# Exploring a minibinder against a Corallococcus MGMT family protein

Our target was an MGMT family protein from Corallococcus: MPPKKPAAAPLPFHESVMHQVRSIPRGEVRSYAQVALYAGRPGGARGVGRELKLLPGTRTQVPWWRVIRSDGTLAPPVAHEQARRLRLEGVTVSERGQVFRVALKDREDG

We began with this 72-residue minibinder: SKELLKKLSPRVLREIKRMYIEVREENPDASELELYYGTDEALNEILAENGFEDPTDDELDEVMDKVYLMAQ

Predicted structure:
């Protein structure tokens, strides 16, 4: 009787996050919470942020700027650069005070 | 919750800011993004000591947004 094939081990969280983020098309966005959910850690949105820091010269860049907060805002440490990249892709980003926010229409086009 | 930041006294916010700055000084090669996401264990400890247990990631984001801006 042949042995039952074991279920494939889930990807480590880092690799799962990178896979999810690489799949986001140009001009679309996903939330950190959505990426965390699909990477197998519901409620792990801040963990996604931690994994998205990339070491220079060690791997292909992933489109980290396509990942935003669930309320549409951009994380302050990267907000200016993220808004710049998103606008180049046709995503509308408003700025009021120090808060950058992706327009609702662009969050629902996914 | 959306109310956590409003419930933190200025003293607690200053304690969190001090922790953030200390970690930054201890890790001079860390980026601001690494610090913003990398201090959660100490952040949760300070919050728990002040009566705020099990904050959601959204609640932590709100606190760290404020602390990051205060530390600039």
């Amino acid at each position: 009787m042949p042995p039952k094939k074991p279920a494939a081990a889930p990807l480590p969280f880092h690799e799962s996050v990178m896979h999810q983020v690489r799949s986001i098309p140009r001009g679309e966005v996903r939330s950190y919470a959505q990426v965390a959910l699909y990477a197998g850690r519901p409620g792990g949105a801040r963990g996604v942020g931690r994994e998205l820091k990339l070491l220079p010269g060690t791997r292909t860049q992933v489109p980290w700027w396509r990942v935003i907060r669930s309320d549409g805002t951009l994380a302050p440490p990267v907000a200016h650069e993220q808004a710049r990249r998103l606008r180049l892709e046709g995503v509308t980003v408003s700025e009021r005070g120090q808060v950058f926010r992706v327009a609702l229409k662009d969050r629902e086009d996914g | 919750s959306k109310e956590l930041l409003k419930k933190l006294s200025p003293r607690v916010l200053r304690e969190i800011k001090r922790m953030y700055i200390e970690v930054r000084e201890e890790n001079p090669d860390a980026s601001e993004l690494e610090l913003y996401y990398g201090t959660d264990e100490a952040l949760n400890e300070i919050l728990a000591e002040n009566g705020f247990e099990d904050p959601t990631d959204d609640e932590l984001d709100e606190v760290m947004d404020k602390v990051y801006l205060m530390a600039q």

Let's look at the site. The target offered a basic patch, with Arg46, Arg50, Lys53 and Arg69, beside a nonpolar loop stretch of Pro76, Pro77 and Val78. The binder met it with helices 3 and 4.

Every structure and binding effect here was computed, not measured. Each variant made substitutions in the baseline, the best binder up to that point.

## 1. Position 61

We changed aspartate 61 to glutamate in helix 4. The aspartate formed salt bridges with target Arg46 and Arg69. The predicted binding call was a loss, so the baseline stayed. Glu61 bridged only to target Arg69, and binder Asp57 lost its hydrogen bond to target Ala45. The extra length probably disturbed a close polar fit.

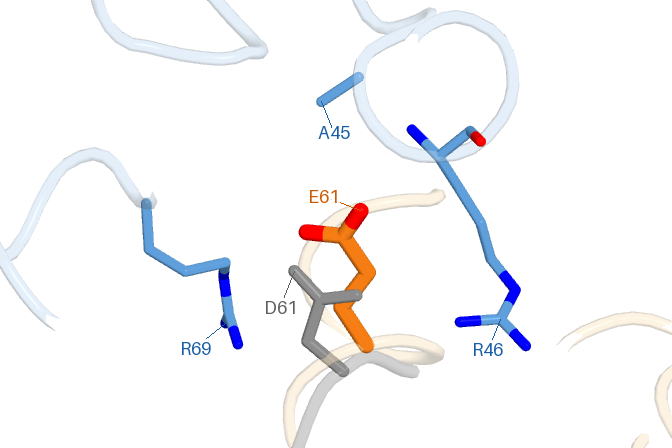
Aspartate 61 (gray) to glutamate (orange), with target Ala45, Arg46 and Arg69 in blue. Each close-up shows one of several predicted models, with close polar atoms joined by dashes; some don't hold up in repeat predictions, and the text doesn't count them.

## 2. Positions 37 and 61

Next came tyrosine 37 to aspartate and aspartate 61 to glutamine. Tyr37, in helix 3, lay against target Arg46, Gly49 and Arg50, while Asp61 made its salt bridges. The pair was predicted to be strongly unfavorable for binding, and was dropped. No reliable bound structure emerged, though losing the ring's broad packing surface was a plausible cause.

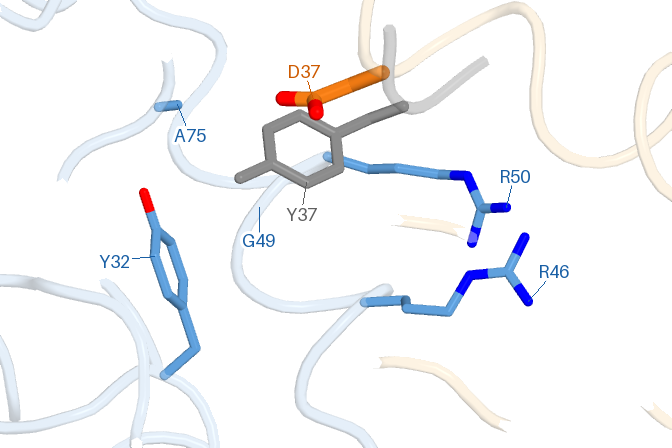
Tyrosine 37 to aspartate, with target Arg46, Gly49 and Arg50.

## 3. Positions 33, 37, 57 and 65

This variant changed leucine 33 to methionine, tyrosine 37 to histidine, aspartate 57 to asparagine and aspartate 65 to glutamate. The originals touched, respectively, the target's nonpolar loop, its helix around Gly49, its Ala45 and Arg46 backbone, and its Arg69 and Pro76. Against the target, the set made for a far worse predicted binder. The model could not place it confidently, and no single substitution could be blamed.

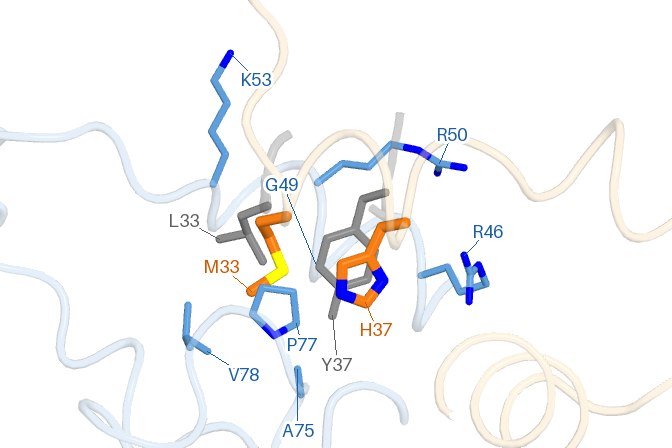
Tyrosine 37 to histidine and leucine 33 to methionine, with target Arg46, Arg50, Pro77 and Val78.

## 4. Position 42

We changed alanine 42 to arginine, at a helix 3 position without lasting target contact. Introducing it raised the predicted affinity, and it entered the baseline. Arg42 made no lasting contact either, so the contacts did not explain the gain.

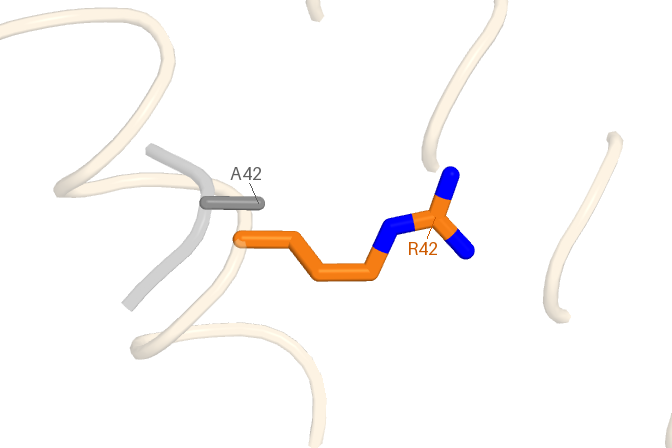
Alanine 42 to arginine, with no target residue near enough to draw.

## 5. Positions 32, 40, 64 and 69

Here we changed glutamate 32 to arginine, aspartate 40 to histidine, methionine 64 to histidine and leucine 69 to phenylalanine. Asp40, in helix 3, formed salt bridges with target Arg46 and Arg50; the others at most grazed the target. Due to these substitutions, the modelled interaction was severely undermined, and the baseline stood. The bound arrangement was uncertain, but removing an acid beside those arginines probably contributed.

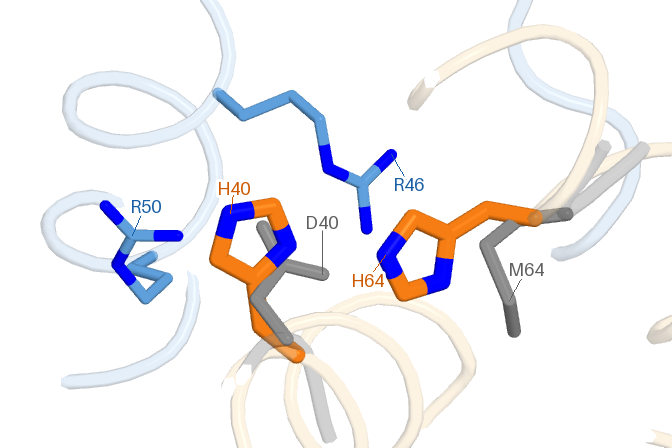
Aspartate 40 and methionine 64 to histidine, overlaid on the earlier design's pose, with target Arg46 and Arg50.

## 6. Positions 41 and 69

We paired glutamate 41 to aspartate with leucine 69 to phenylalanine. Neither original consistently touched the target. Put simply, the pair was predicted to make this binder stick more tightly, and both were kept. Phe69, in helix 4, rested on target Pro76 and Gln98, while Asp41 stayed out of steady contact. The added packing may have helped, but neither substitution was tested alone.

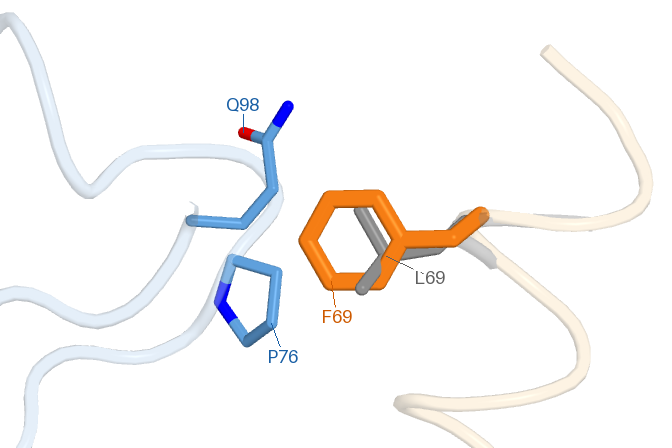
Leucine 69 to phenylalanine, with target Pro76 and Gln98.

## 7. Position 32

We shortened glutamate 32 to aspartate, where helix 3 brushed target Pro77. The computed binding call was essentially no change, and the baseline kept glutamate. Asp32 brushed the same proline, suggesting that this marginal contact mattered little.

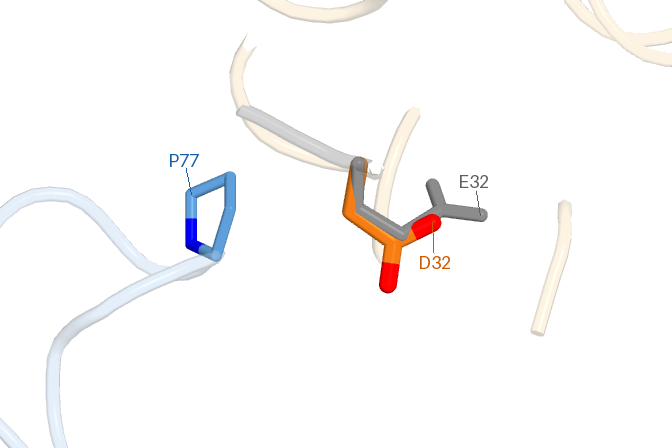
Glutamate 32 to aspartate, with target Pro77.

## 8. Positions 38, 60, 61 and 68

This variant combined glycine 38 to phenylalanine, leucine 60 to arginine, aspartate 61 to glutamate and tyrosine 68 to phenylalanine. Gly38 had no stable partner, Leu60 and Asp61 engaged target Arg46, and Tyr68 covered target Pro76 and Pro77. The combination was computed to be highly unfavorable for binding, and was discarded.

Arg60 put positive charge beside target Arg46, Glu61 bridged to target Arg69 instead, and binder Tyr36 lost its hydrogen bonds to both arginines. Charge repulsion was a likely contributor.

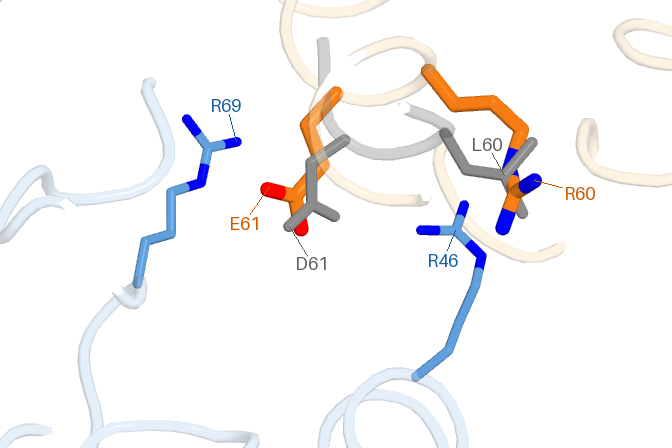
Aspartate 61 to glutamate and leucine 60 to arginine, with target Arg46 and Arg69.

## 9. Positions 22 and 53

We changed glutamate 22 to arginine in helix 2 and glutamate 53 to tyrosine in a loop. Neither glutamate steadily touched the target. The pair made for a worse predicted binder and was set aside. The new residues also lacked steady contacts, leaving the loss unexplained, although a less negative binder might suit a basic site less well.

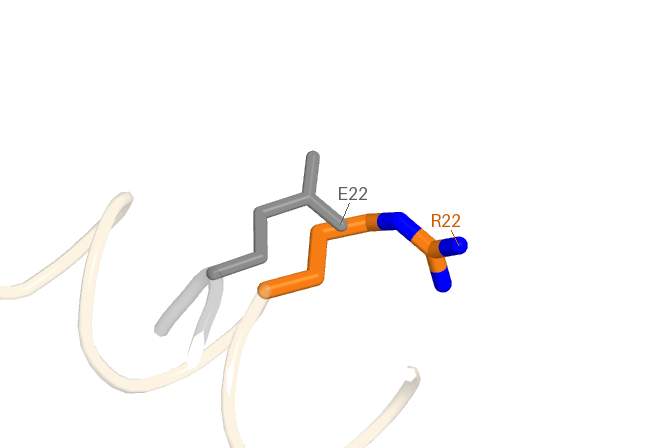
Glutamate 22 to arginine, with no target residue near enough to draw.

## 10. Positions 61 and 69

We changed aspartate 61 to serine and returned phenylalanine 69 to leucine. Asp61 bridged to target Arg46, and Phe69 touched target Pro76 and Gln98. Introducing both kept the predicted affinity about level, so the baseline remained.

Ser61 hydrogen-bonded to target Arg46, and Leu69 reached the same partners as phenylalanine. A small polar residue apparently could replace the acid, though the substitutions might have offset each other.

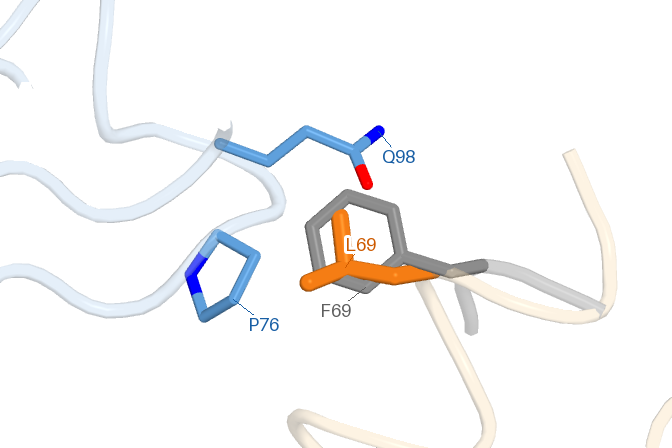
Phenylalanine 69 to leucine, with target Pro76 and Gln98.

## 11. Positions 34 and 36

In helix 3, we changed glutamate 34 to glutamine and tyrosine 36 to isoleucine. Glu34 leaned on target Lys53; the tyrosine side chain hydrogen-bonded to target Arg69 and covered target Pro76 and Pro77. Due to the pair, the predicted interaction was undermined, and neither was kept.

Gln34 retained its contact, but Ile36 lost the bond to target Arg69 and the contact with target Pro76. Although binder Tyr37 picked up a bond to that arginine, isoleucine probably could not replace a ring and hydroxyl together.

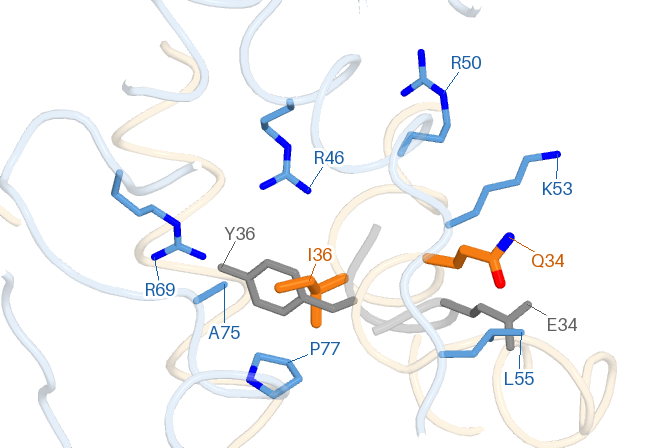
Tyrosine 36 to isoleucine and glutamate 34 to glutamine, with target Arg46, Lys53, Arg69 and Pro77.

## 12. Positions 33, 57, 60 and 68

Now came leucine 33 to valine, aspartate 57 to tyrosine, leucine 60 to glutamate and tyrosine 68 to isoleucine. Leu33 and Tyr68 touched the target's nonpolar loop, while Asp57 and Leu60 held target Arg46. Put simply, this binder was expected to stick far less tightly, and was dropped. Without a dependable structure, we could only suspect lost packing and the loss of Asp57's bonds to the target backbone.

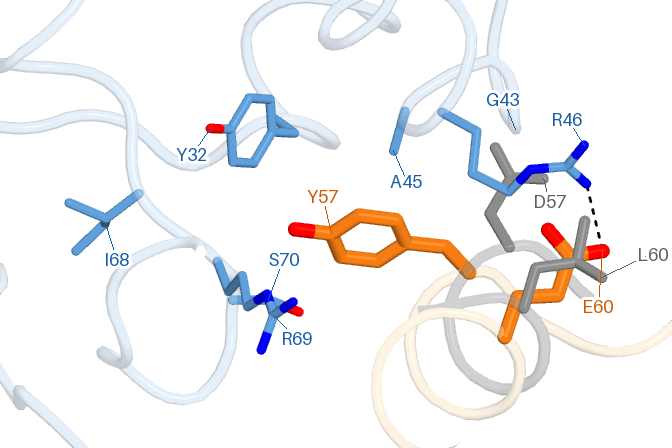
Aspartate 57 to tyrosine and leucine 60 to glutamate, with target Ala45, Arg46 and Arg69.

## 13. Positions 34 and 61

We changed glutamate 34 to arginine and aspartate 61 to phenylalanine. These acids had met target Lys53 and Arg46, respectively. The predicted binding call was a large loss, leaving the baseline in place. Arg34 still touched the lysine, and Phe61 lay against target Ala45, Arg46 and Arg69 without a salt bridge. Packing seemingly could not make up for poorer charge matching.

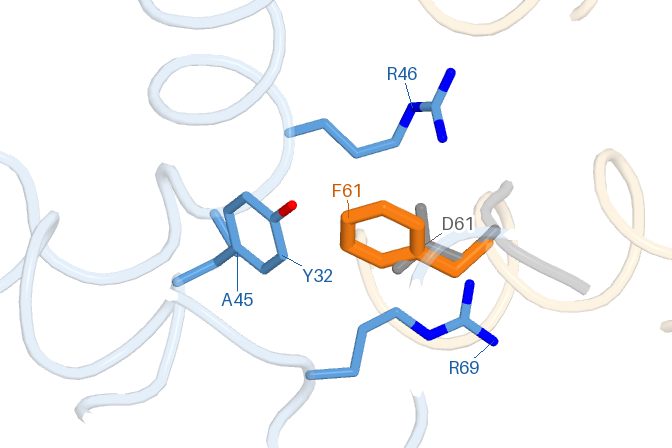
Aspartate 61 to phenylalanine, with target Ala45, Arg46 and Arg69.

## 14. Positions 32, 33, 53 and 62

This variant combined glutamate 32 to aspartate, leucine 33 to glutamine, glutamate 53 to tyrosine and glutamate 62 to aspartate. Only Leu33, in helix 3, had substantial contacts, with target Lys53, Pro77 and Val78. The set was predicted to be favorable for binding, and all four entered the baseline.

Gln33 traded target Pro77 for target Leu54 and hydrogen-bonded to its backbone, which a leucine side chain cannot do. That bond was a plausible explanation, though no variant isolated it.

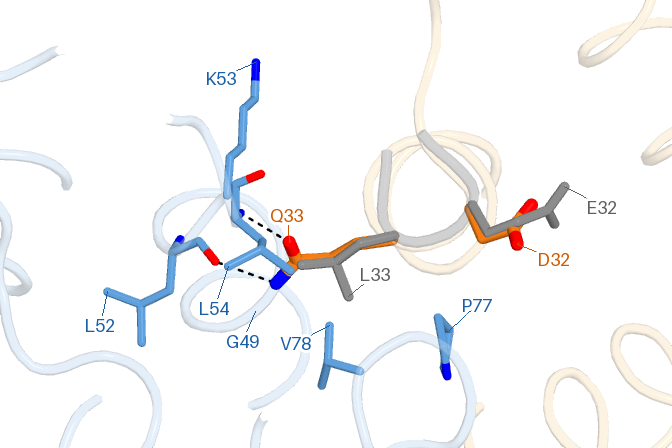
Leucine 33 to glutamine and glutamate 32 to aspartate, with target Lys53, Leu54, Pro77 and Val78.

## 15. Positions 57 and 61

In helix 4, we changed aspartate 57 to tyrosine and aspartate 61 to tyrosine. Asp57 hydrogen-bonded to the backbone of target Ala45 and Arg46, and Asp61 bridged to that arginine. Against the target, the pair made for a much worse predicted binder and was rejected. Its placement was unresolved, but bulky neutral rings probably fitted poorly where compact acids had sat.

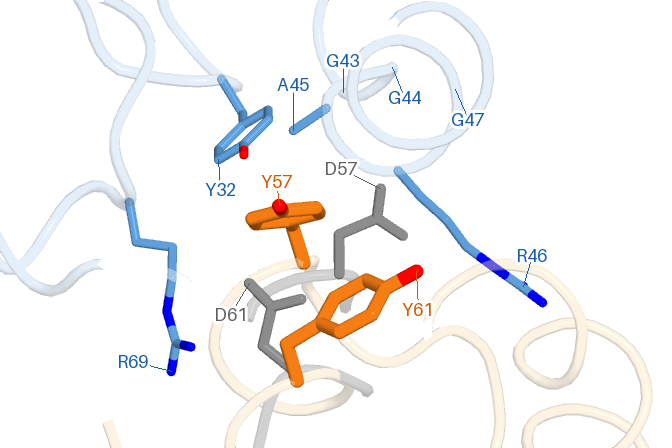
Aspartates 57 and 61 to tyrosine, with target Ala45, Arg46 and Arg69.

## 16. Positions 34, 40, 60 and 69

We changed glutamate 34 to aspartate, aspartate 40 to leucine, leucine 60 to isoleucine and phenylalanine 69 to valine. Asp40 bridged to target Arg46 and Arg50; the others touched target Lys53, Arg46, and Pro76 with Gln98, respectively. Introducing the set sharply lowered the predicted affinity, so the baseline held. No trustworthy complex emerged. Both variants that removed Asp40 fared badly, implicating its charge without proving the point.

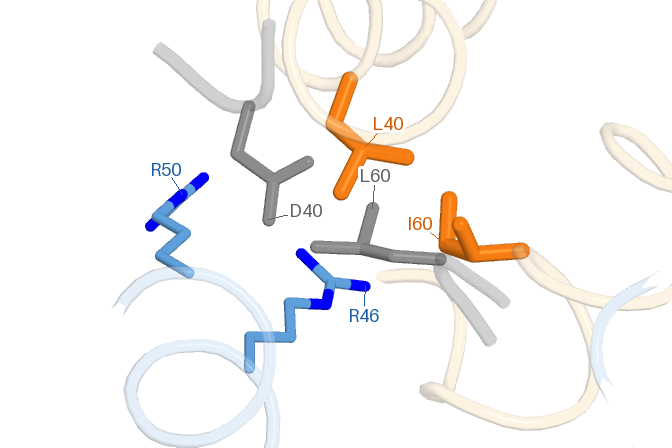
Aspartate 40 to leucine and leucine 60 to isoleucine, with target Arg46 and Arg50.

## What the predictions favored

The best design was variant 14, confidently modelled and predicted to bind far better than the start: SKELLKKLSPRVLREIKRMYIEVREENPDASDQELYYGTDDRLNEILAENGFYDPTDDELDDVMDKVYFMAQ

It carried Asp32, Gln33, Asp41, Arg42, Tyr53, Asp62 and Phe69 as its substitutions.

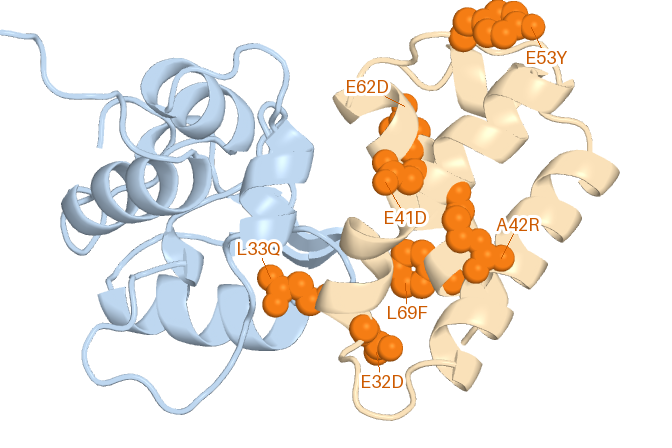
The final complex, with the target pale blue, the binder pale orange and side chains differing from the start as orange spheres.

So what did this target want? Much of the evidence came from grouped substitutions, but the predictions favored compact acids around target Arg46: binder Asp40 for salt bridges, Asp57 for bonds to the target backbone, and aspartate, or perhaps serine, at 61. For packing, they favored binder Tyr36 and Tyr37, with Leu60 against that arginine, and Tyr68 and a large nonpolar residue at 69 over the proline loop. At 33, they appeared to favor a glutamine able to reach the target backbone.

They argued against longer or bulkier side chains at binder positions 57 and 61, positive charge facing the basic patch, and giving up Asp40 or the tyrosines of helix 3.